Side-chain changes in a nanobody against a DUF3168 protein

The binder covers a surface made mostly of beta strands, where threonines and hydrophobic side chains lie among charged ones. This surface belongs to a DUF3168 domain-containing protein from Paracoccaceae.

Target sequence: MSVSEGLQAVLRDRLVSDTAVSSFVGERVLDEPKAPVTFPYITFGPSDVTPDDADCIAARIETQQIDVWSNADDGKAEAKRICDAVRKALHGFSAEMSDGALVESYVTLVRVMGDPEEGISHGVLTVECTVEE

Starting nanobody: QVQLQESGGGLVQPGGSLRLSCAASGSGFRLYFFGWYRQPPGKQREWVATIIPPGSTYYADSVKGRFAISRDNAKNTVYLQMNDLKPEDTAVYYCNAERRGSESWGQGTQVTVSS

Folding the sequences together gives this model.
Amino acid sequence: MSVSEGLQAVLRDRLVSDTAVSSFVGERVLDEPKAPVTFPYITFGPSDVTPDDADCIAARIETQQIDVWSNADDGKAEAKRICDAVRKALHGFSAEMSDGALVESYVTLVRVMGDPEEGISHGVLTVECTVEE
Amino acid sequence: QVQLQESGGGLVQPGGSLRLSCAASGSGFRLYFFGWYRQPPGKQREWVATIIPPGSTYYADSVKGRFAISRDNAKNTVYLQMNDLKPEDTAVYYCNAERRGSESWGQGTQVTVSS
């Protein structure tokens, strides 16, 4: 299992085990949904890796996008609540991984957007992860 | 602590195109959220576009389909390609960089769309 796959796995495990997050999405934290998915749900978006071993032993920084999808008939309110729960679950989170450790995570809520004609709200977060190998 | 310098502004006719550049100096370019904002004459600054570290892009409704934000990590430069320009796009355009809640702004470049 690559470091990036291990990182995504620990982030998923954290989200599905968090009571607030799972109260909205259950286990619907998905990498690449294939069939129609029950709303609301969370998906992992793109990620990017920046090597950073100047100040750390064999460390790197990986930025993972997380996407929140809601179709509640409340404007953007459910999407905002789910984004808040995700931020609380992941910000400052650390974990052991099979190929290293997630030392620190910094969560940024980028934006919550809506499409009134389709009734879908989309929240975008990033998690800046400091990973030791 | 990134420093930003915009360039590429100028006078262009309606329907024309222009590409703005934002050169960033300092370390950590790949980790920054970059954005373009604009301040039309007599109005408050407004958001135009954002590119985030994984590469995803987002746009204000008024520019969707006409503007494209991008970045070149090798050159530490962010771009705004502006197509099908309209008189209401006239503004001073600012580059913004953010990481972990800290912001940096460029000095701005003037774009004027006039026949």

Residues are numbered sequentially along each chain, not by an antibody scheme. All structures and outcomes here come from comparing computed models, and none is measured. Each design makes one change to the parent, meaning the best design so far.

Q: Arg100 in the binder's CDR3 forms salt bridges with target Glu104 and Glu128, and meets target Tyr106 through packing and a backbone hydrogen bond. How does changing arginine 100 to leucine affect the binder?

A: It is predicted to fall far below the parent. No reliable binding arrangement emerges, probably because leucine has no charge to pair with the glutamates.

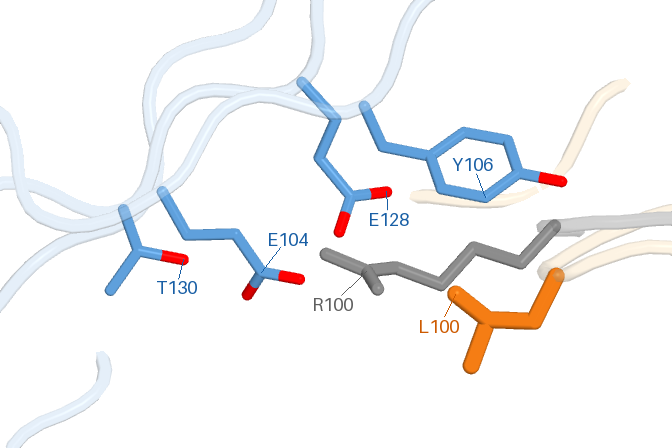
Arginine 100 (gray) to leucine (orange), overlaid on the parent's pose, with target Glu104, Tyr106 and Glu128 in blue. These views use one predicted model apiece and draw its polar contacts as dashes; the description keeps to bonds found in a majority of the models.

Q: Leu31 in CDR1 rests against target Ile61. If I change leucine 31 to proline, does binding go down?

A: Yes, predicted binding drops sharply, and the nanobody's placement becomes uncertain. Proline may fit poorly against Ile61, and it also restricts the loop's backbone.

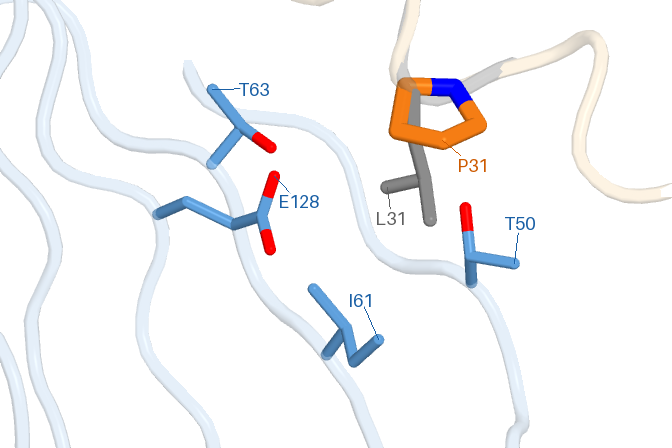
Leucine 31 to proline, overlaid on the parent's pose near target Thr50 and Ile61.

Q: Arg99 in CDR3 makes a salt bridge with target Glu128. Would changing arginine 99 to glutamine give me a better binder?

A: No, a much worse one is predicted, with no dependable docking. Glutamine is polar but neutral, which suggests that the charge matters here.

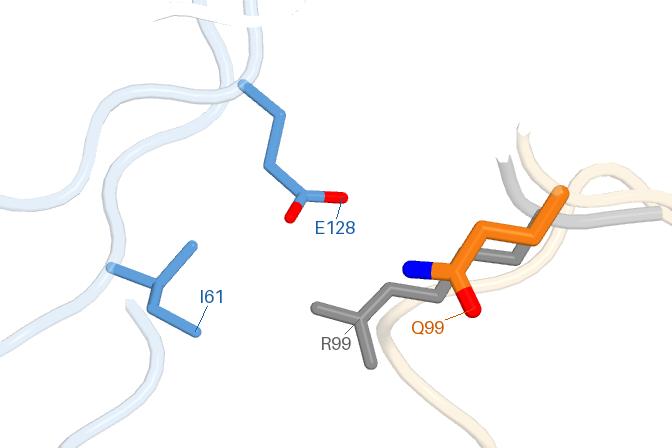
Arginine 99 to glutamine, overlaid near target Ile61 and Glu128.

Q: Does changing leucine 31 to phenylalanine, at the binder's contact with target Ile61, reduce binding?

A: Yes, it greatly reduces predicted binding. The ring lies against target Thr50 instead of Ile61. Together with the proline result, this suggests that the site needs leucine's shape as well as its hydrophobicity.

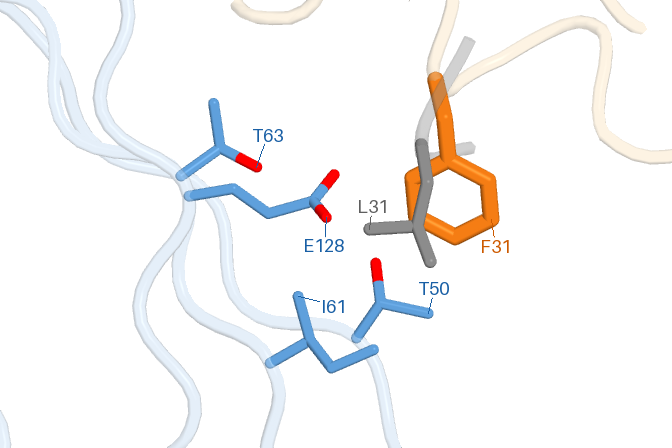
Leucine 31 to phenylalanine, with target Thr50, Ile61 and Thr63.

Q: Ser56 in CDR2 hydrogen-bonds to target Gln65. How does a design changing serine 56 to threonine compare with the parent?

A: It probably underperforms by a wide margin, and its position on the target is unresolved. Threonine keeps a hydroxyl, so its extra methyl group may be the difficulty.

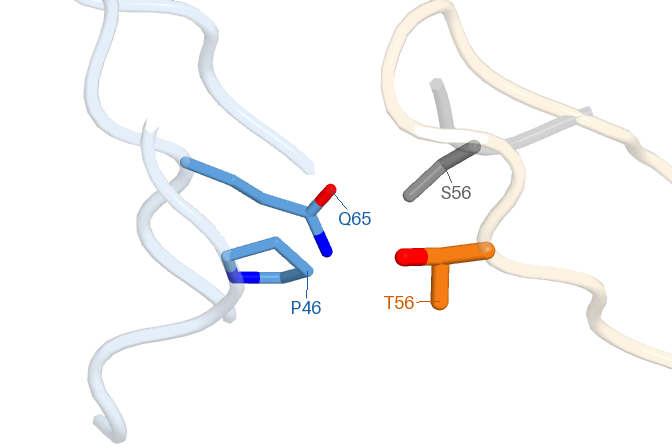
Serine 56 to threonine, with target Pro46 and Gln65.

Q: Pro53 in CDR2 sits against target Thr63. If I change proline 53 to arginine, does binding go down?

A: Yes, modelled binding falls steeply, leaving no trustworthy view of new contacts. Proline may hold the loop in a shape that a long, flexible arginine cannot maintain.

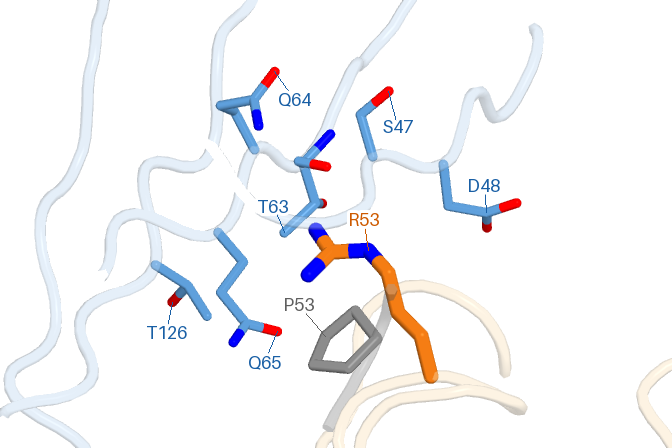
Proline 53 to arginine, overlaid near target Asp48, Thr63 and Gln65.

Q: The binder's own Thr50, in CDR2, only grazes target Arg111. Would changing threonine 50 to glutamine give me a better binder?

A: No, the prediction is far worse, with no settled placement. So faint a contact does not explain so large a loss.

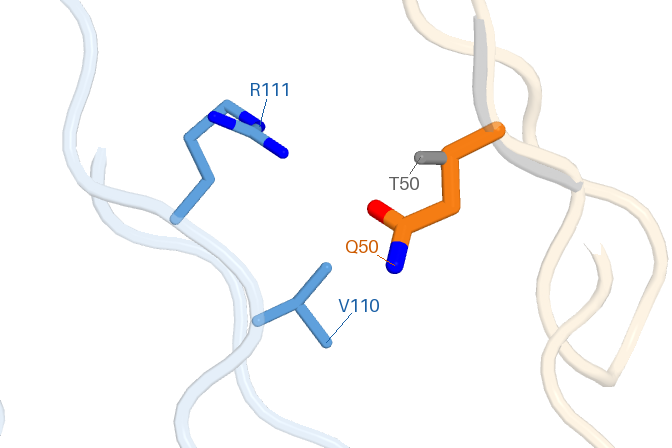
Binder threonine 50 to glutamine, overlaid near target Val110 and Arg111.

Q: Tyr58 in CDR2 hydrogen-bonds to target Gln65 and lies against target Met113 and Val124. Does changing tyrosine 58 to lysine reduce binding?

A: Yes, computed binding is much weaker, and the complex is poorly defined. A flexible, charged chain is probably a poor substitute for a ring on this hydrophobic patch.

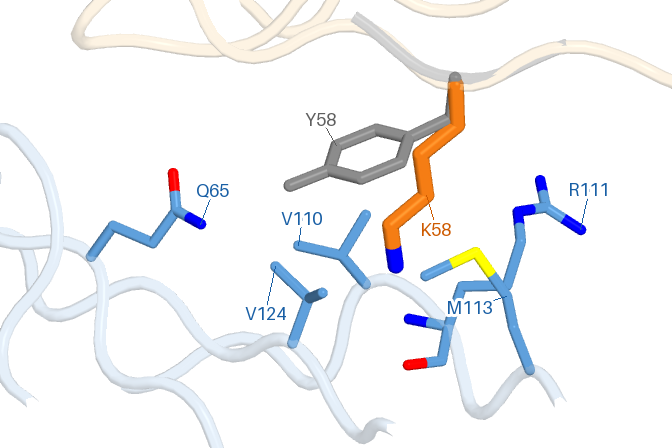
Tyrosine 58 to lysine, overlaid near target Gln65, Met113 and Val124.

Q: How does changing tyrosine 58 to alanine, at that same contact with target Gln65, Met113 and Val124, affect the binder?

A: It is expected to do far worse than the parent, and it cannot be placed reliably. Alanine adds no charge, so the missing ring is a plausible cause common to both replacements.

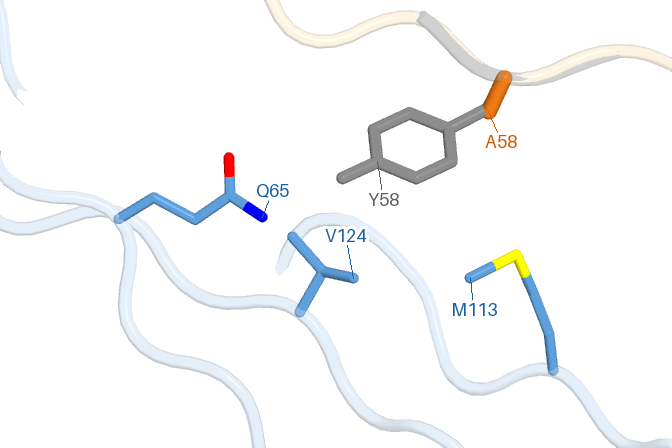
Tyrosine 58 to alanine, overlaid near target Gln65, Met113 and Val124.

Q: If I change serine 56 to methionine, where the binder hydrogen-bonds to target Gln65, does binding go down?

A: Yes, it drops heavily in the prediction, and no clear binding mode appears. Methionine lacks the hydroxyl and probably needs more room than this position offers.

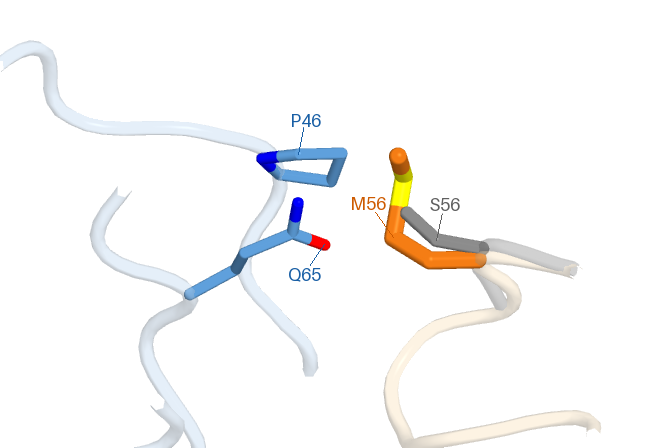
Serine 56 to methionine, overlaid near target Pro46 and Gln65.

Q: Would changing serine 56 to valine, again at the hydrogen bond to target Gln65, give me a better binder?

A: No, a far poorer one is expected, with uncertain contacts. Valine branches close to the backbone as threonine does, so both may crowd the site.

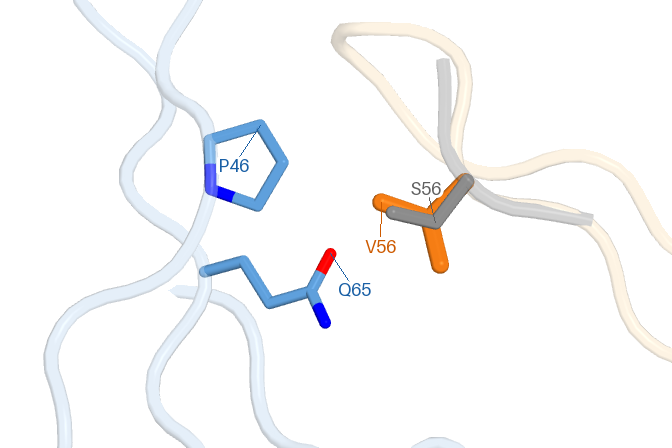
Serine 56 to valine, overlaid near target Pro46 and Gln65.

Q: Does changing arginine 99 to glutamate, at the binder's salt bridge with target Glu128, reduce binding?

A: Yes, predicted binding is greatly reduced, and no convincing complex forms. Like charges may repel, but neutral glutamine also fares badly, so losing the salt bridge may be enough.

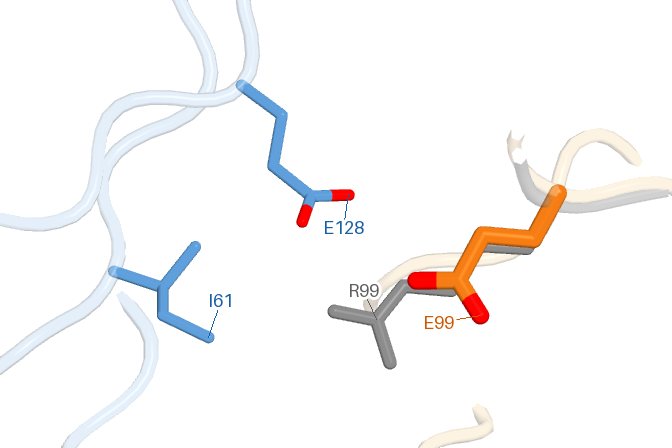
Arginine 99 to glutamate, overlaid near target Ile61 and Glu128.

Q: Gly101 in CDR3 just brushes target Tyr106. How does a design changing glycine 101 to threonine compare with the parent?

A: It probably outperforms it, and becomes the new parent. Thr101 still makes only glancing contact with Tyr106, and binder Arg100 loses its backbone hydrogen bond to that residue. The contacts do not explain the gain, though replacing a flexible glycine might steady the loop.

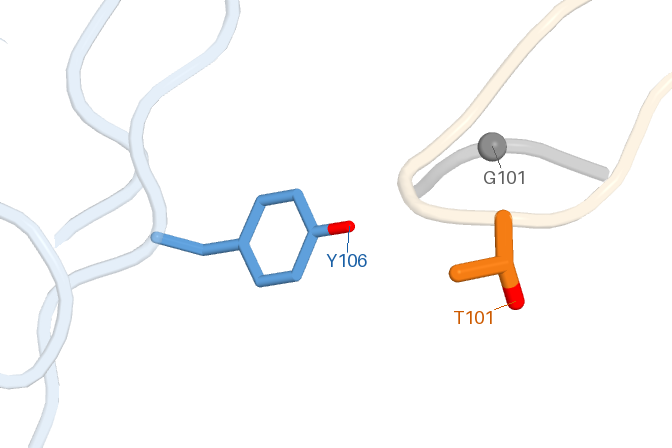
Glycine 101 to threonine, with target Tyr106.

Q: In the parent now carrying Thr101, Ser56 still hydrogen-bonds to target Gln65. If I change serine 56 to isoleucine, does binding go down?

A: Yes, modelled binding falls a long way, and the docking is unreliable. Threonine, methionine, valine and isoleucine are all bigger than serine, which points to a size limit.

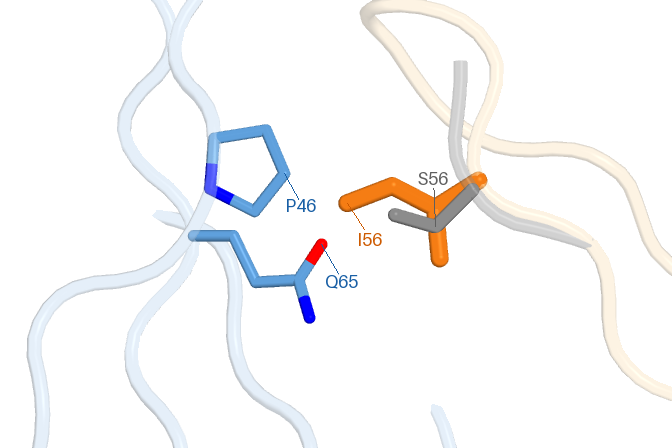
Serine 56 to isoleucine, overlaid near target Pro46 and Gln65.

Q: Phe33 in CDR1 covers target Thr108, Val110 and Thr126. Would changing phenylalanine 33 to aspartate give me a better binder?

A: No, it is predicted to be much worse, with no well-defined fit. Aspartate likely gives up the ring's broad packing and puts a charge where it is costly to bury.

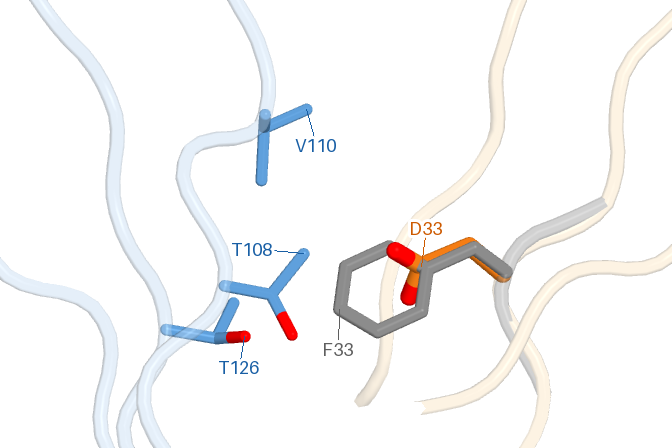
Phenylalanine 33 to aspartate, overlaid near target Thr108, Val110 and Thr126.

Q: Binder Tyr58 touches target Met113 and Val124 while hydrogen-bonding to target Gln65. Does changing tyrosine 58 to phenylalanine reduce binding?

A: No, it increases predicted binding, and this design, which keeps Thr101, becomes the parent. Phe58 stays against Met113 and Val124 without the hydrogen bond. Elsewhere, binder Ile52 gains contact with target Thr126, binder Pro54 meets target Gln64, and framework Arg71 forms a salt bridge with target Asp48. The ring seems to be what matters, and removing the hydroxyl may let the nanobody settle more closely.

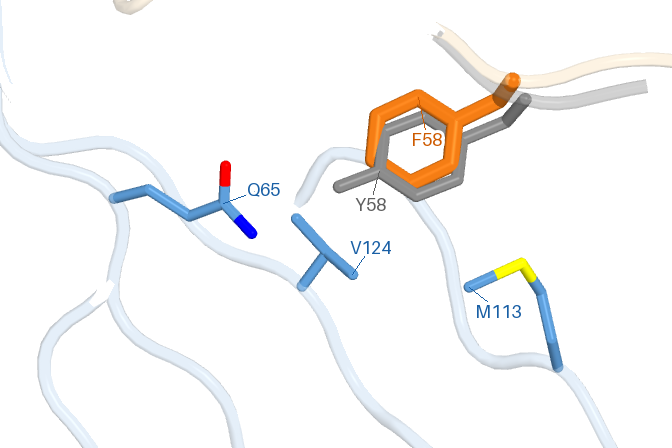
Tyrosine 58 to phenylalanine, with target Gln65, Met113 and Val124.

Q: Ser102 in CDR3 has no lasting contact with the target. How does changing serine 102 to valine affect the binder?

A: It probably matches the parent, and the change is not kept. Valine finds no consistent contact either, which likely explains the similar result.

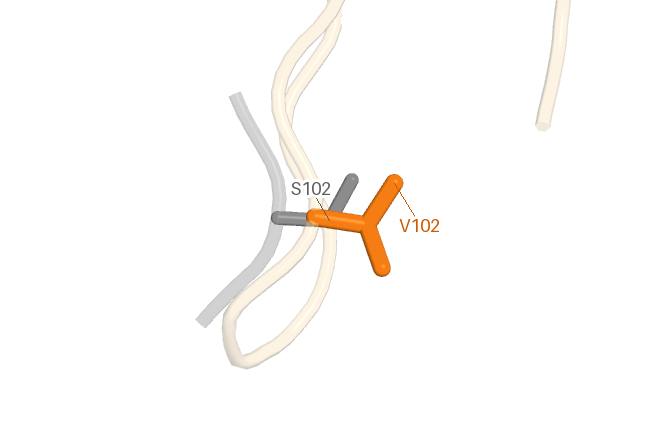
Serine 102 to valine, with no target residue near enough to draw.

Q: Pro54 in CDR2 nestles among target Pro46, Ser47, Thr63, Gln64, Gln65 and Thr126. If I change proline 54 to glycine, does binding go down?

A: Yes, computed binding drops severely, and the binder has no secure placement. Glycine probably both empties this space and loosens the loop.

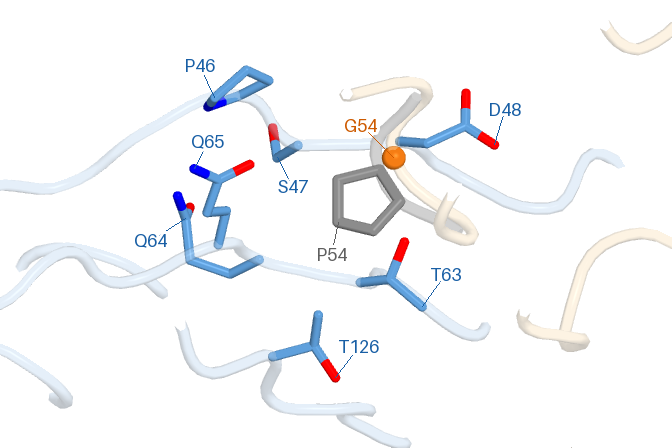
Proline 54 to glycine, overlaid near target Pro46, Ser47, Thr63 and Gln65.

The best design overall carries glycine 101 to threonine and tyrosine 58 to phenylalanine. It is predicted to bind far better than the starting nanobody, and its interface is modelled with confidence.

Final sequence: QVQLQESGGGLVQPGGSLRLSCAASGSGFRLYFFGWYRQPPGKQREWVATIIPPGSTFYADSVKGRFAISRDNAKNTVYLQMNDLKPEDTAVYYCNAERRTSESWGQGTQVTVSS

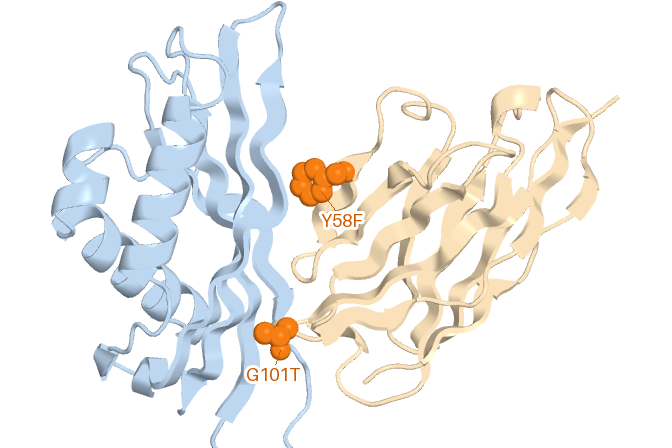
The whole final complex, with the target pale blue, the binder pale orange, and the changed side chains Phe58 and Thr101 as orange spheres.

The predictions favor a binder that meets this target's acidic residues with positive charge. Binder Arg99 pairs with target Glu128, and binder Arg100 with target Glu104 and Glu128. Binder Arg30 and Arg71 pair with target Asp48, though no change tests either.

Across the strands, the predictions favor well-fitted nonpolar side chains: binder Phe33 over target Thr108, Val110 and Thr126, binder Leu31 against target Thr50 and Ile61, and a ring at binder position 58, preferably phenylalanine, on target Met113 and Val124. CDR2 does best with prolines at 53 and 54 and a small serine at 56 facing target Gln65. Threonine is preferred at binder positions 50 and 101 for reasons the contacts leave unclear, while 102 accepts serine or valine. The changes to avoid, by these predictions, are removing CDR3's positive charges, enlarging Ser56, replacing the CDR2 prolines, reshaping Leu31, and trading the rings at 33 and 58 for small or charged side chains.